A minibinder against the acyl dehydratase of Paenochrobactrum

The starting design is a 93-residue minibinder that lays two helices, and the loop between them, against an acyl dehydratase from Paenochrobactrum. All structures and binding effects here come from computation, not from experiment.

Target sequence: MSIIDDMLNKEVILGSFTFTQENIIEFARQFDPQYFHVDPDAAKDSLFGNLCASGWHSASVWMKLNIKSLEREVGEMLAKGETPPVFGPSPGFTNLVWTRPVFAGDTLTYTRTVTSVRALESKPGWSMITMLCTARDEKNEEILRFENAAMIKLP

Starting binder sequence: GRIRFTLKVRLEPLPGGTEEDLKELQRRAKAGRLAAEAHQDYLNEMIEDDDLTVEEAKKILSSGIEAYFNSLRQYAATLNYNLDFELEVVDAN

In silico complex, binder last:
């Protein structure tokens, strides 16, 4: 009840990440090796006009920062003698949008906002949560948006 | 309640499209379809367990398939192929 009230509709800033030519290429070579993500010279002739990050790279950074943020929150709760929530599996995401390319030099700031919590009748103590997930550039323009769902066991 | 998707994928060459690149695009399209089938099975298990509604599952499955195939369409264009797909997700009672 109160833990749900503390989570629901509260935007959490997860952190920031700077995309560099080097980290853009490193990710893309492994996970999305389209030429405009791996070859700076060839990318100049692309529809994007320059080397840009894979959309999957920018989305993956959200998860990296979210996990780091949760680890800090769990650590703070344990230090207070509180029982932290346990995260379970995710059914997936919805409404994924990339609104602009991300280029070398861009820094994005990531957020999550829990937008709904639903108790699971067949699994006592477990709930399904939905989160609005965003990344914004230095002008506070939204670059990435999706809704993610996950099961969570609340203390 | 259960859900089922149908997916039709079409690859059309543009000038410069090679046979080797076609084979790669076909491999990726097949991988996407197999992943969608596994996701469908997983979501149906969650529906059976009352963890997820049919409507939520349809939206989630559609979102994953569209994200993959929209990305593949972009990649196909760089290899001189037009990729089109038609997706429908329905209640499979």
């Amino acid at each position: 009840m109160s833990i749900i009230d503390d989570m629901l509709n509260k935007e959490v800033i997860l952190g920031s990440f700077t995309f560099t030519q080097e980290n853009i290429i490193e990710f893309a070579r492994q996970f999305d090796p389209q030429y405009f993500h791996v070859d700076p010279d060839a990318a100049k002739d692309s529809l994007f006009g320059n080397l840009c990050a894979s959309g999957w790279h920018s989305a993956s950074v959200w998860m990296k920062l979210n996990i780091k943020s949760l680890e800090r929150e769990v650590g703070e709760m344990l230090a207070k003698g509180e029982t932290p929530p346990v995260f379970g599996p995710s059914p997936g995401f919805t409404n994924l949008v990339w609104t602009r390319p991300v280029f070398a030099g861009d820094t994005l700031t990531y957020t999550r906002t829990v937008t709904s919590v639903r108790a699971l009748e067949s699994k006592p103590g477990w709930s399904m949560i939905t989160m609005l997930c965003t990344a914004r550039d230095e002008k506070n323009e939204e670059i990435l948006r999706f809704e993610n769902a996950a099961m969570i066991k609340l203390p | 309640g259960r859900i089922r998707f149908t997916l039709k994928v079409r690859l059309e060459p543009l000038p410069g499209g090679t046979e080797e690149d076609l084979k790669e695009l076909q491999r990726r399209a097949k991988a996407g379809r197999l992943a969608a089938e596994a996701h469908q099975d997983y979501l149906n298990e969650m529906i059976e367990d009352d963890d997820l509604t049919v409507e939520e599952a349809k939206k989630i499955l559609s979102s994953g398939i569209e994200a993959y195939f929209n990305s593949l369409r972009q990649y196909a264009a760089t290899l001189n192929y037009n990729l089109d797909f038609e997706l429908e997700v329905v209640d499979a009672n």

The binder's L43, M46, L52 and I60 gather around target P91, while its H39 and Y42 hydrogen-bond to the target backbone at P91 and S90. Binder D49 and D51 form salt bridges with target K123, and binder E56 forms one with target R118. The second helix runs past target T94, F93 and W56 to reach Q34, Y35 and F36. Every change below is in the binder, and each candidate is compared with the reference, the best design so far.

With Q74E + D84P, the first candidate, the modelled interaction gets stronger. Q74, on the second helix, rested against target F36, whereas the glutamate only grazes target Q34. Loop position 84 has no lasting target contact as either residue. Binder S71 now meets target W56, and binder Y75 meets target P33, so the helix may have settled differently, though neither change can be credited alone. Both carry forward in the new reference.

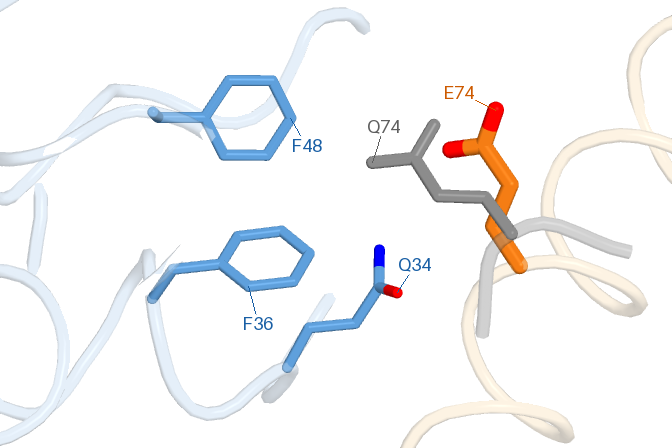
Q74E near target Q34, F36 and F48, with the old side chain in gray, the new in orange and target residues in blue. Throughout, dashed lines are the polar contacts of just the one model drawn; some don't hold up in repeat predictions, and the text doesn't count them.

A67S is predicted to bind more weakly. Both residues sit on the second helix against target W56 and F93, so the contacts do not show why. Plausibly a hydroxyl is less suited than a plain methyl to this aromatic patch. Alanine stays.

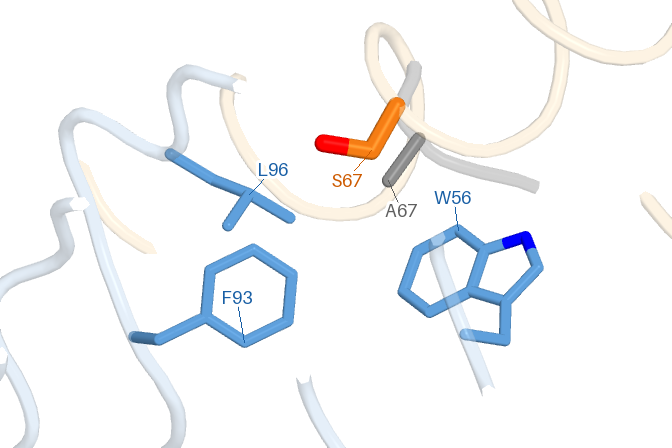
A67S beside target W56, F93 and L96.

For E56Q + Y75M, predicted binding is far weaker, and the binder has no reliable placement. Glutamine removes the charge that paired with target R118. Methionine removes the ring that lay on target P33 and Q34. These sites are at opposite ends of the second helix, and either loss could be responsible.

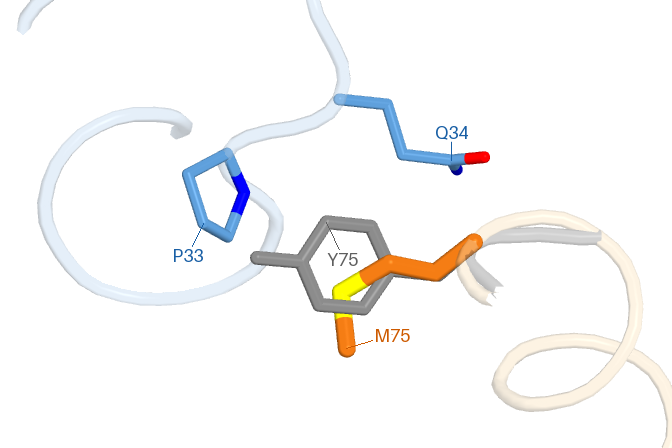
Y75M by target P33 and Q34, with the variant overlaid on the earlier pose.

H39N + D49G is predicted to bind much worse. On the first helix, H39 hydrogen-bonded to the backbone of target P91, and the shorter asparagine holds no steady contact. G49 keeps the backbone hydrogen bond to target S122 but has no carboxylate for target K123. Both polar losses may contribute, as may glycine's flexibility.

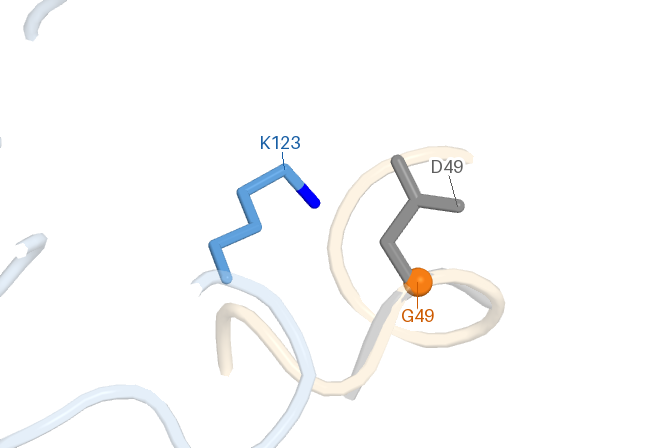
D49G near target K123.

The modelled interaction also gets far weaker with L43Y + G64M, for which no dependable pose emerges. L43 pressed on target P91 from the first helix, and G64 skimmed target F93 from the second. Both replacements are bulkier, so crowding is a reasonable guess, at either site or both.

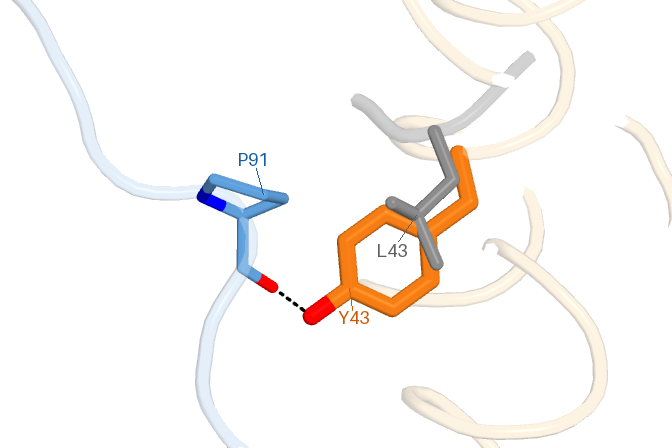
L43Y beside target P91.

I60Y is predicted to bind more tightly. From the second helix, isoleucine covered target P91, G92 and T94. Tyrosine keeps these and also reaches target F93 and A149. Since glycine and alanine leave room on the target surface, a broad ring can plausibly fill space that isoleucine left open. This candidate becomes the reference.

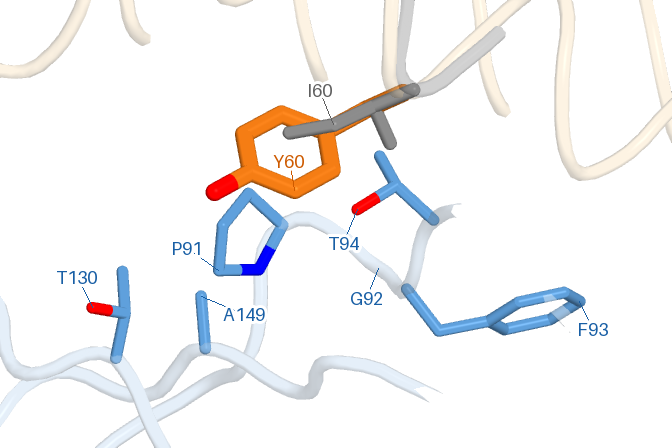
I60Y among target P91, G92, F93, T94, T130 and A149.

Y75D + T78V leaves predicted binding about the same. Aspartate hydrogen-bonds to target Q34, but gives up the tyrosine's contact with P33 and sits near the like charge of target D32. Valine keeps threonine's contacts with target Y35 and F36 and adds L47 and F48. Elsewhere, binder K59 and L79 gain contacts while M46 and A67 lose some. Gains and losses may cancel, and the reference stands.

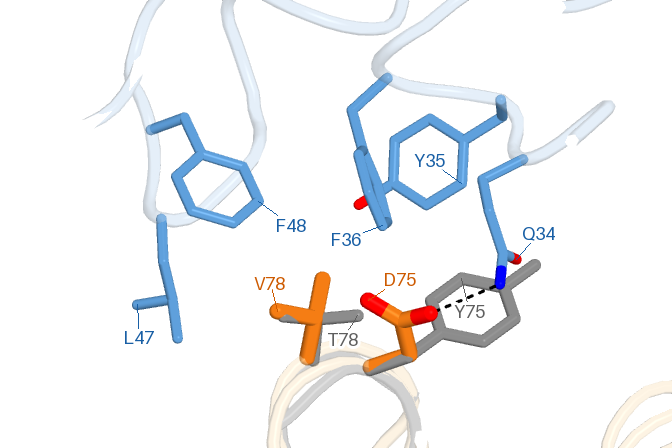
T78V + Y75D by target Q34, Y35, F36, L47 and F48, with the old binder overlaid on the new pose.

With L52F + S63A, predicted binding is much weaker. In the loop, phenylalanine keeps leucine's contact with target P91 and adds M128, while binder M46 loses target M151. Alanine still touches target T94 but cannot make the hydrogen bond that S63 made to the backbone of target F93. That lost bond or an awkward fit of the ring could outweigh the added contact, and a new hydrogen bond from binder D51 to target S122 does not compensate.

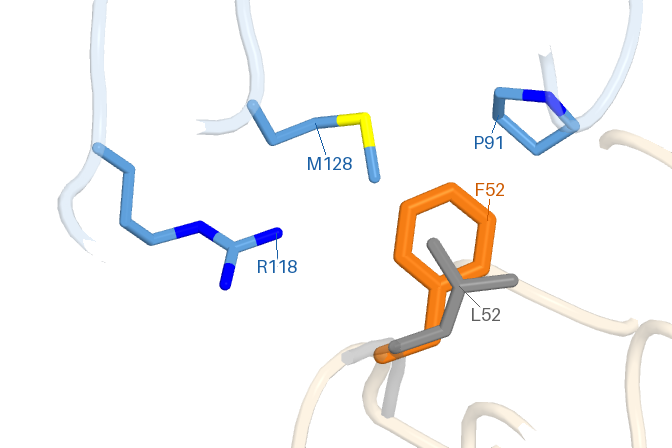
L52F near target P91, R118 and M128.

D51Y + Y60V is predicted to bind far more weakly, with no trustworthy pose. Tyrosine at loop position 51 gives up the salt bridge to target K123, and valine is much smaller than the ring that stretched from target P91 to A149. Having just gained from a larger residue at 60, the design may be suffering from a smaller one, but this pair cannot settle that.

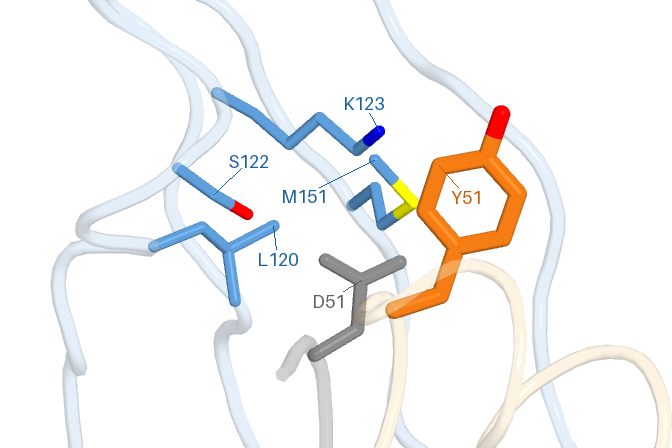
D51Y near target L120, S122, K123 and M151.

L14K + E74R makes no appreciable difference to predicted binding. Loop position 14 has no regular contact with the target as either residue, and arginine at 74 brushes target Q34 just as glutamate did. Charge seems to matter little at this edge of the site. Neither change is kept.

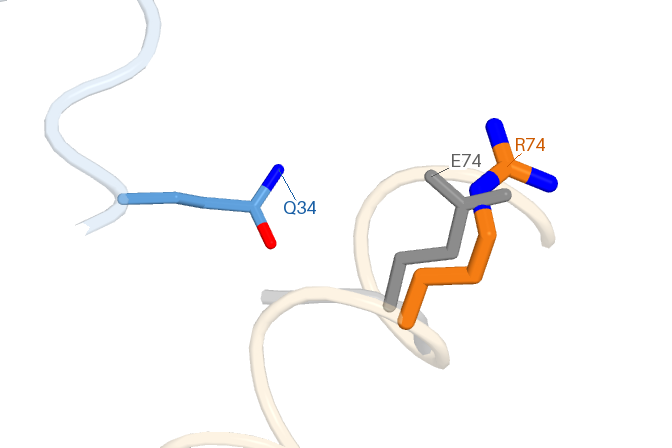
E74R near target Q34.

Y42M + D51Y is predicted to bind better. In the reference, Y42 only skirted target P89, S90 and P91, whereas methionine settles onto P91. Y51 keeps the backbone hydrogen bond to target R118 and trades the salt bridge for packing against target L120, K123 and M151, whose side chains all offer nonpolar surface. Binder M46 shifts from target M151 to P89, and binder L52 picks up target M128. The credit cannot be divided, but D51Y evidently can be accommodated, which points to Y60V as the likelier trouble earlier. Both changes enter the reference.

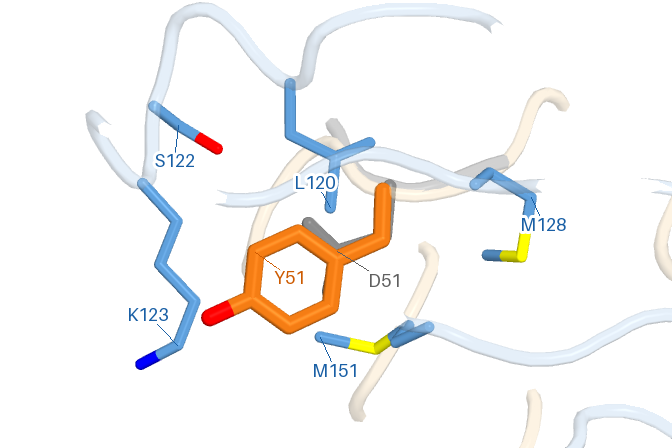
D51Y among target L120, S122, K123, M128 and M151.

Under K59L + Y60D the modelled interaction gets much weaker, and the binder's position becomes uncertain. K59 had only slight contact with target T94, while Y60 covered P91 through T94 and A149. Putting a short, charged side chain in place of that ring is the more likely cause, although K59L is not tested separately.

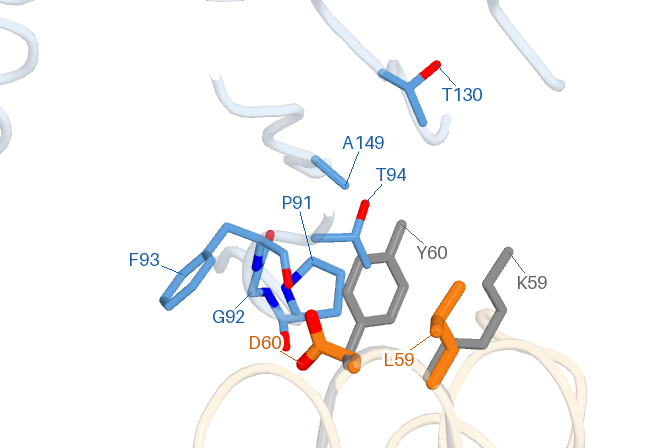
Y60D + K59L by target P91, G92, F93, T94, T130 and A149, with the variant overlaid on the earlier pose.

R28D is predicted to bind worse. The arginine, on the first helix, lightly touched target F31 and P33, and aspartate has no consistent contact. So small a loss hardly explains the result, though the charge reversal may matter. Arginine stays.

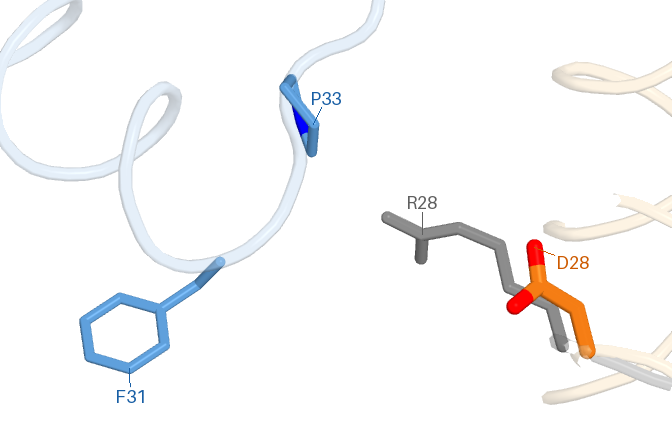
R28D near target F31 and P33.

Predicted binding is far weaker with E56I, and no convincing pose is found. Isoleucine cannot replace the salt bridge to target R118, and its branched side chain also suits a helix less well. The earlier candidate containing E56Q fell sharply too, so the simplest reading is that the negative charge matters here.

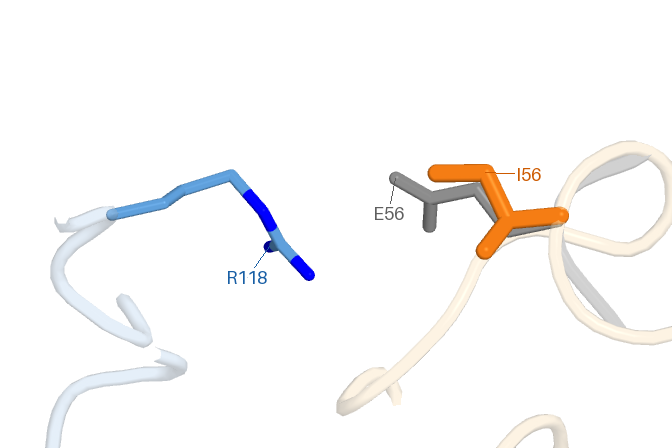
E56I near target R118.

E74D is predicted to bind about as well as the reference and is not adopted. Aspartate, like glutamate, just grazes target Q34. Together with the arginine result, this suggests a position largely indifferent to length and charge.

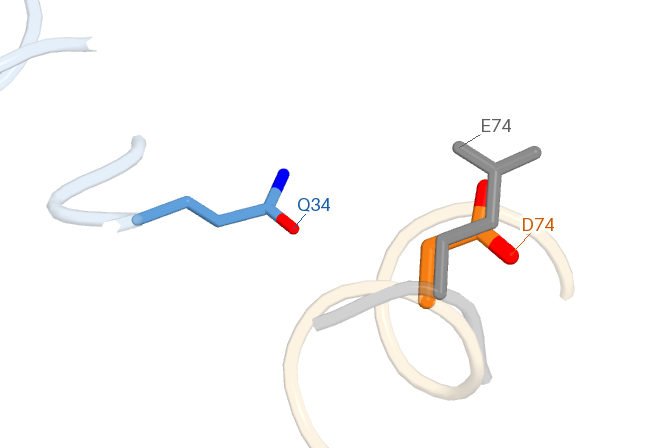
E74D near target Q34.

With Y60E, the modelled interaction gets far weaker and the pose is no longer well defined. This time the loss of the ring over target P91 through T94 and A149 is the only change. A carboxylate probably covers this mostly nonpolar surface poorly, and would shed water there with no positive partner in return.

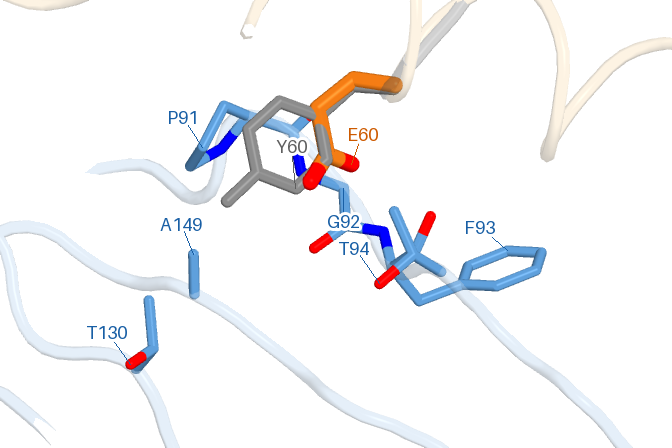
Y60E by target P91, G92, F93, T94, T130 and A149, with the variant overlaid on the earlier pose.

L43E + D50N is predicted to bind more weakly. Glutamate still lies against target P91, as leucine did, and loop residue 50 remains at the fringe of target S122. The contacts are unchanged, so the cause is unclear, but a charge in the nonpolar cluster around the proline is the more plausible one.

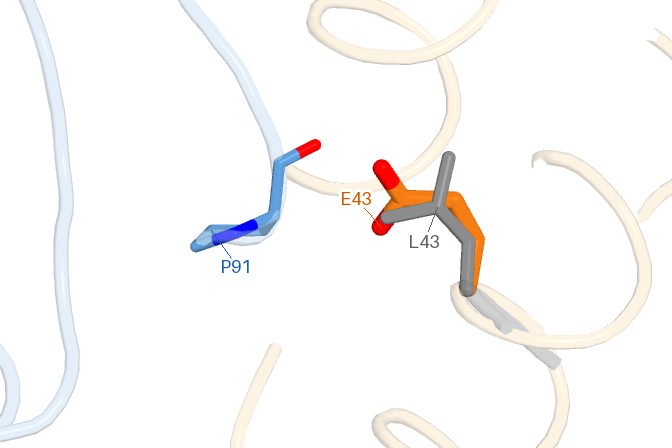
L43E beside target P91.

Y60F leaves predicted binding essentially unchanged. Phenylalanine covers the same target residues as tyrosine, P91 through T94 and A149, which suggests that the ring does the work and the hydroxyl adds little. The reference keeps its tyrosine.

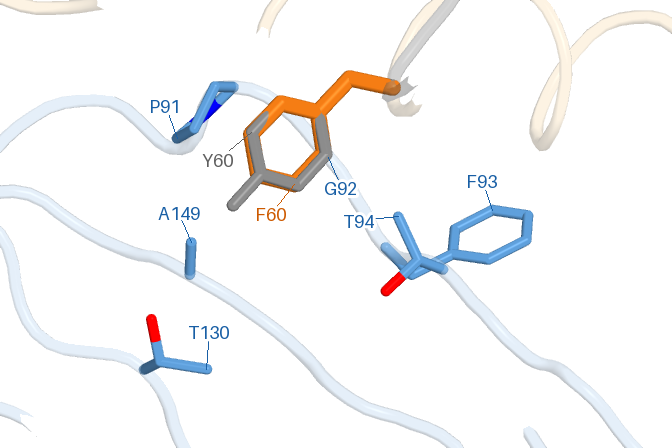
Y60F among target P91, G92, F93, T94, T130 and A149.

The best design overall therefore carries Y42M + D51Y + I60Y + Q74E + D84P. It is predicted to bind far more tightly than the start, with a confidently modelled interface.

Final binder sequence: GRIRFTLKVRLEPLPGGTEEDLKELQRRAKAGRLAAEAHQDMLNEMIEDDYLTVEEAKKYLSSGIEAYFNSLREYAATLNYNLPFELEVVDAN

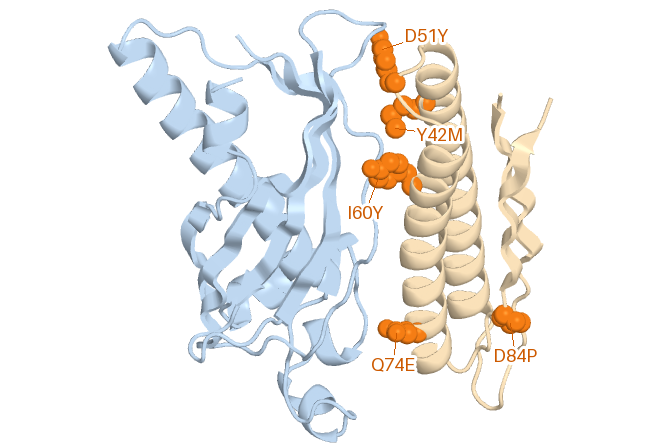
The final complex, with the target in pale blue, the binder in pale orange and side chains that differ from the start as orange spheres.

For this target, the predictions favor close, nonpolar coverage of P91 and the stretch that follows it. The clearest preference is for an aromatic ring at binder position 60, either tyrosine or phenylalanine. Around it, the best design sets binder M42, L43, M46 and L52 against the proline, and binder Y51 against target L120, K123 and M151. The predictions also favor glutamate at 56 facing target R118, alanine at 67 against target W56 and F93, and arginine at 28. Binder H39, D49 and S63 look worth keeping, though each was changed only as part of a pair.

At the far end of the second helix, binder Y75 and T78 cover target P33 through F36, but other combinations appear workable, and position 74 is permissive. The predictions argue most directly against an acidic residue at 60 or the loss of charge at 56. With less certainty, they also disfavor a small residue at 60, a charge at 43, and extra bulk at 43, 52 or 64.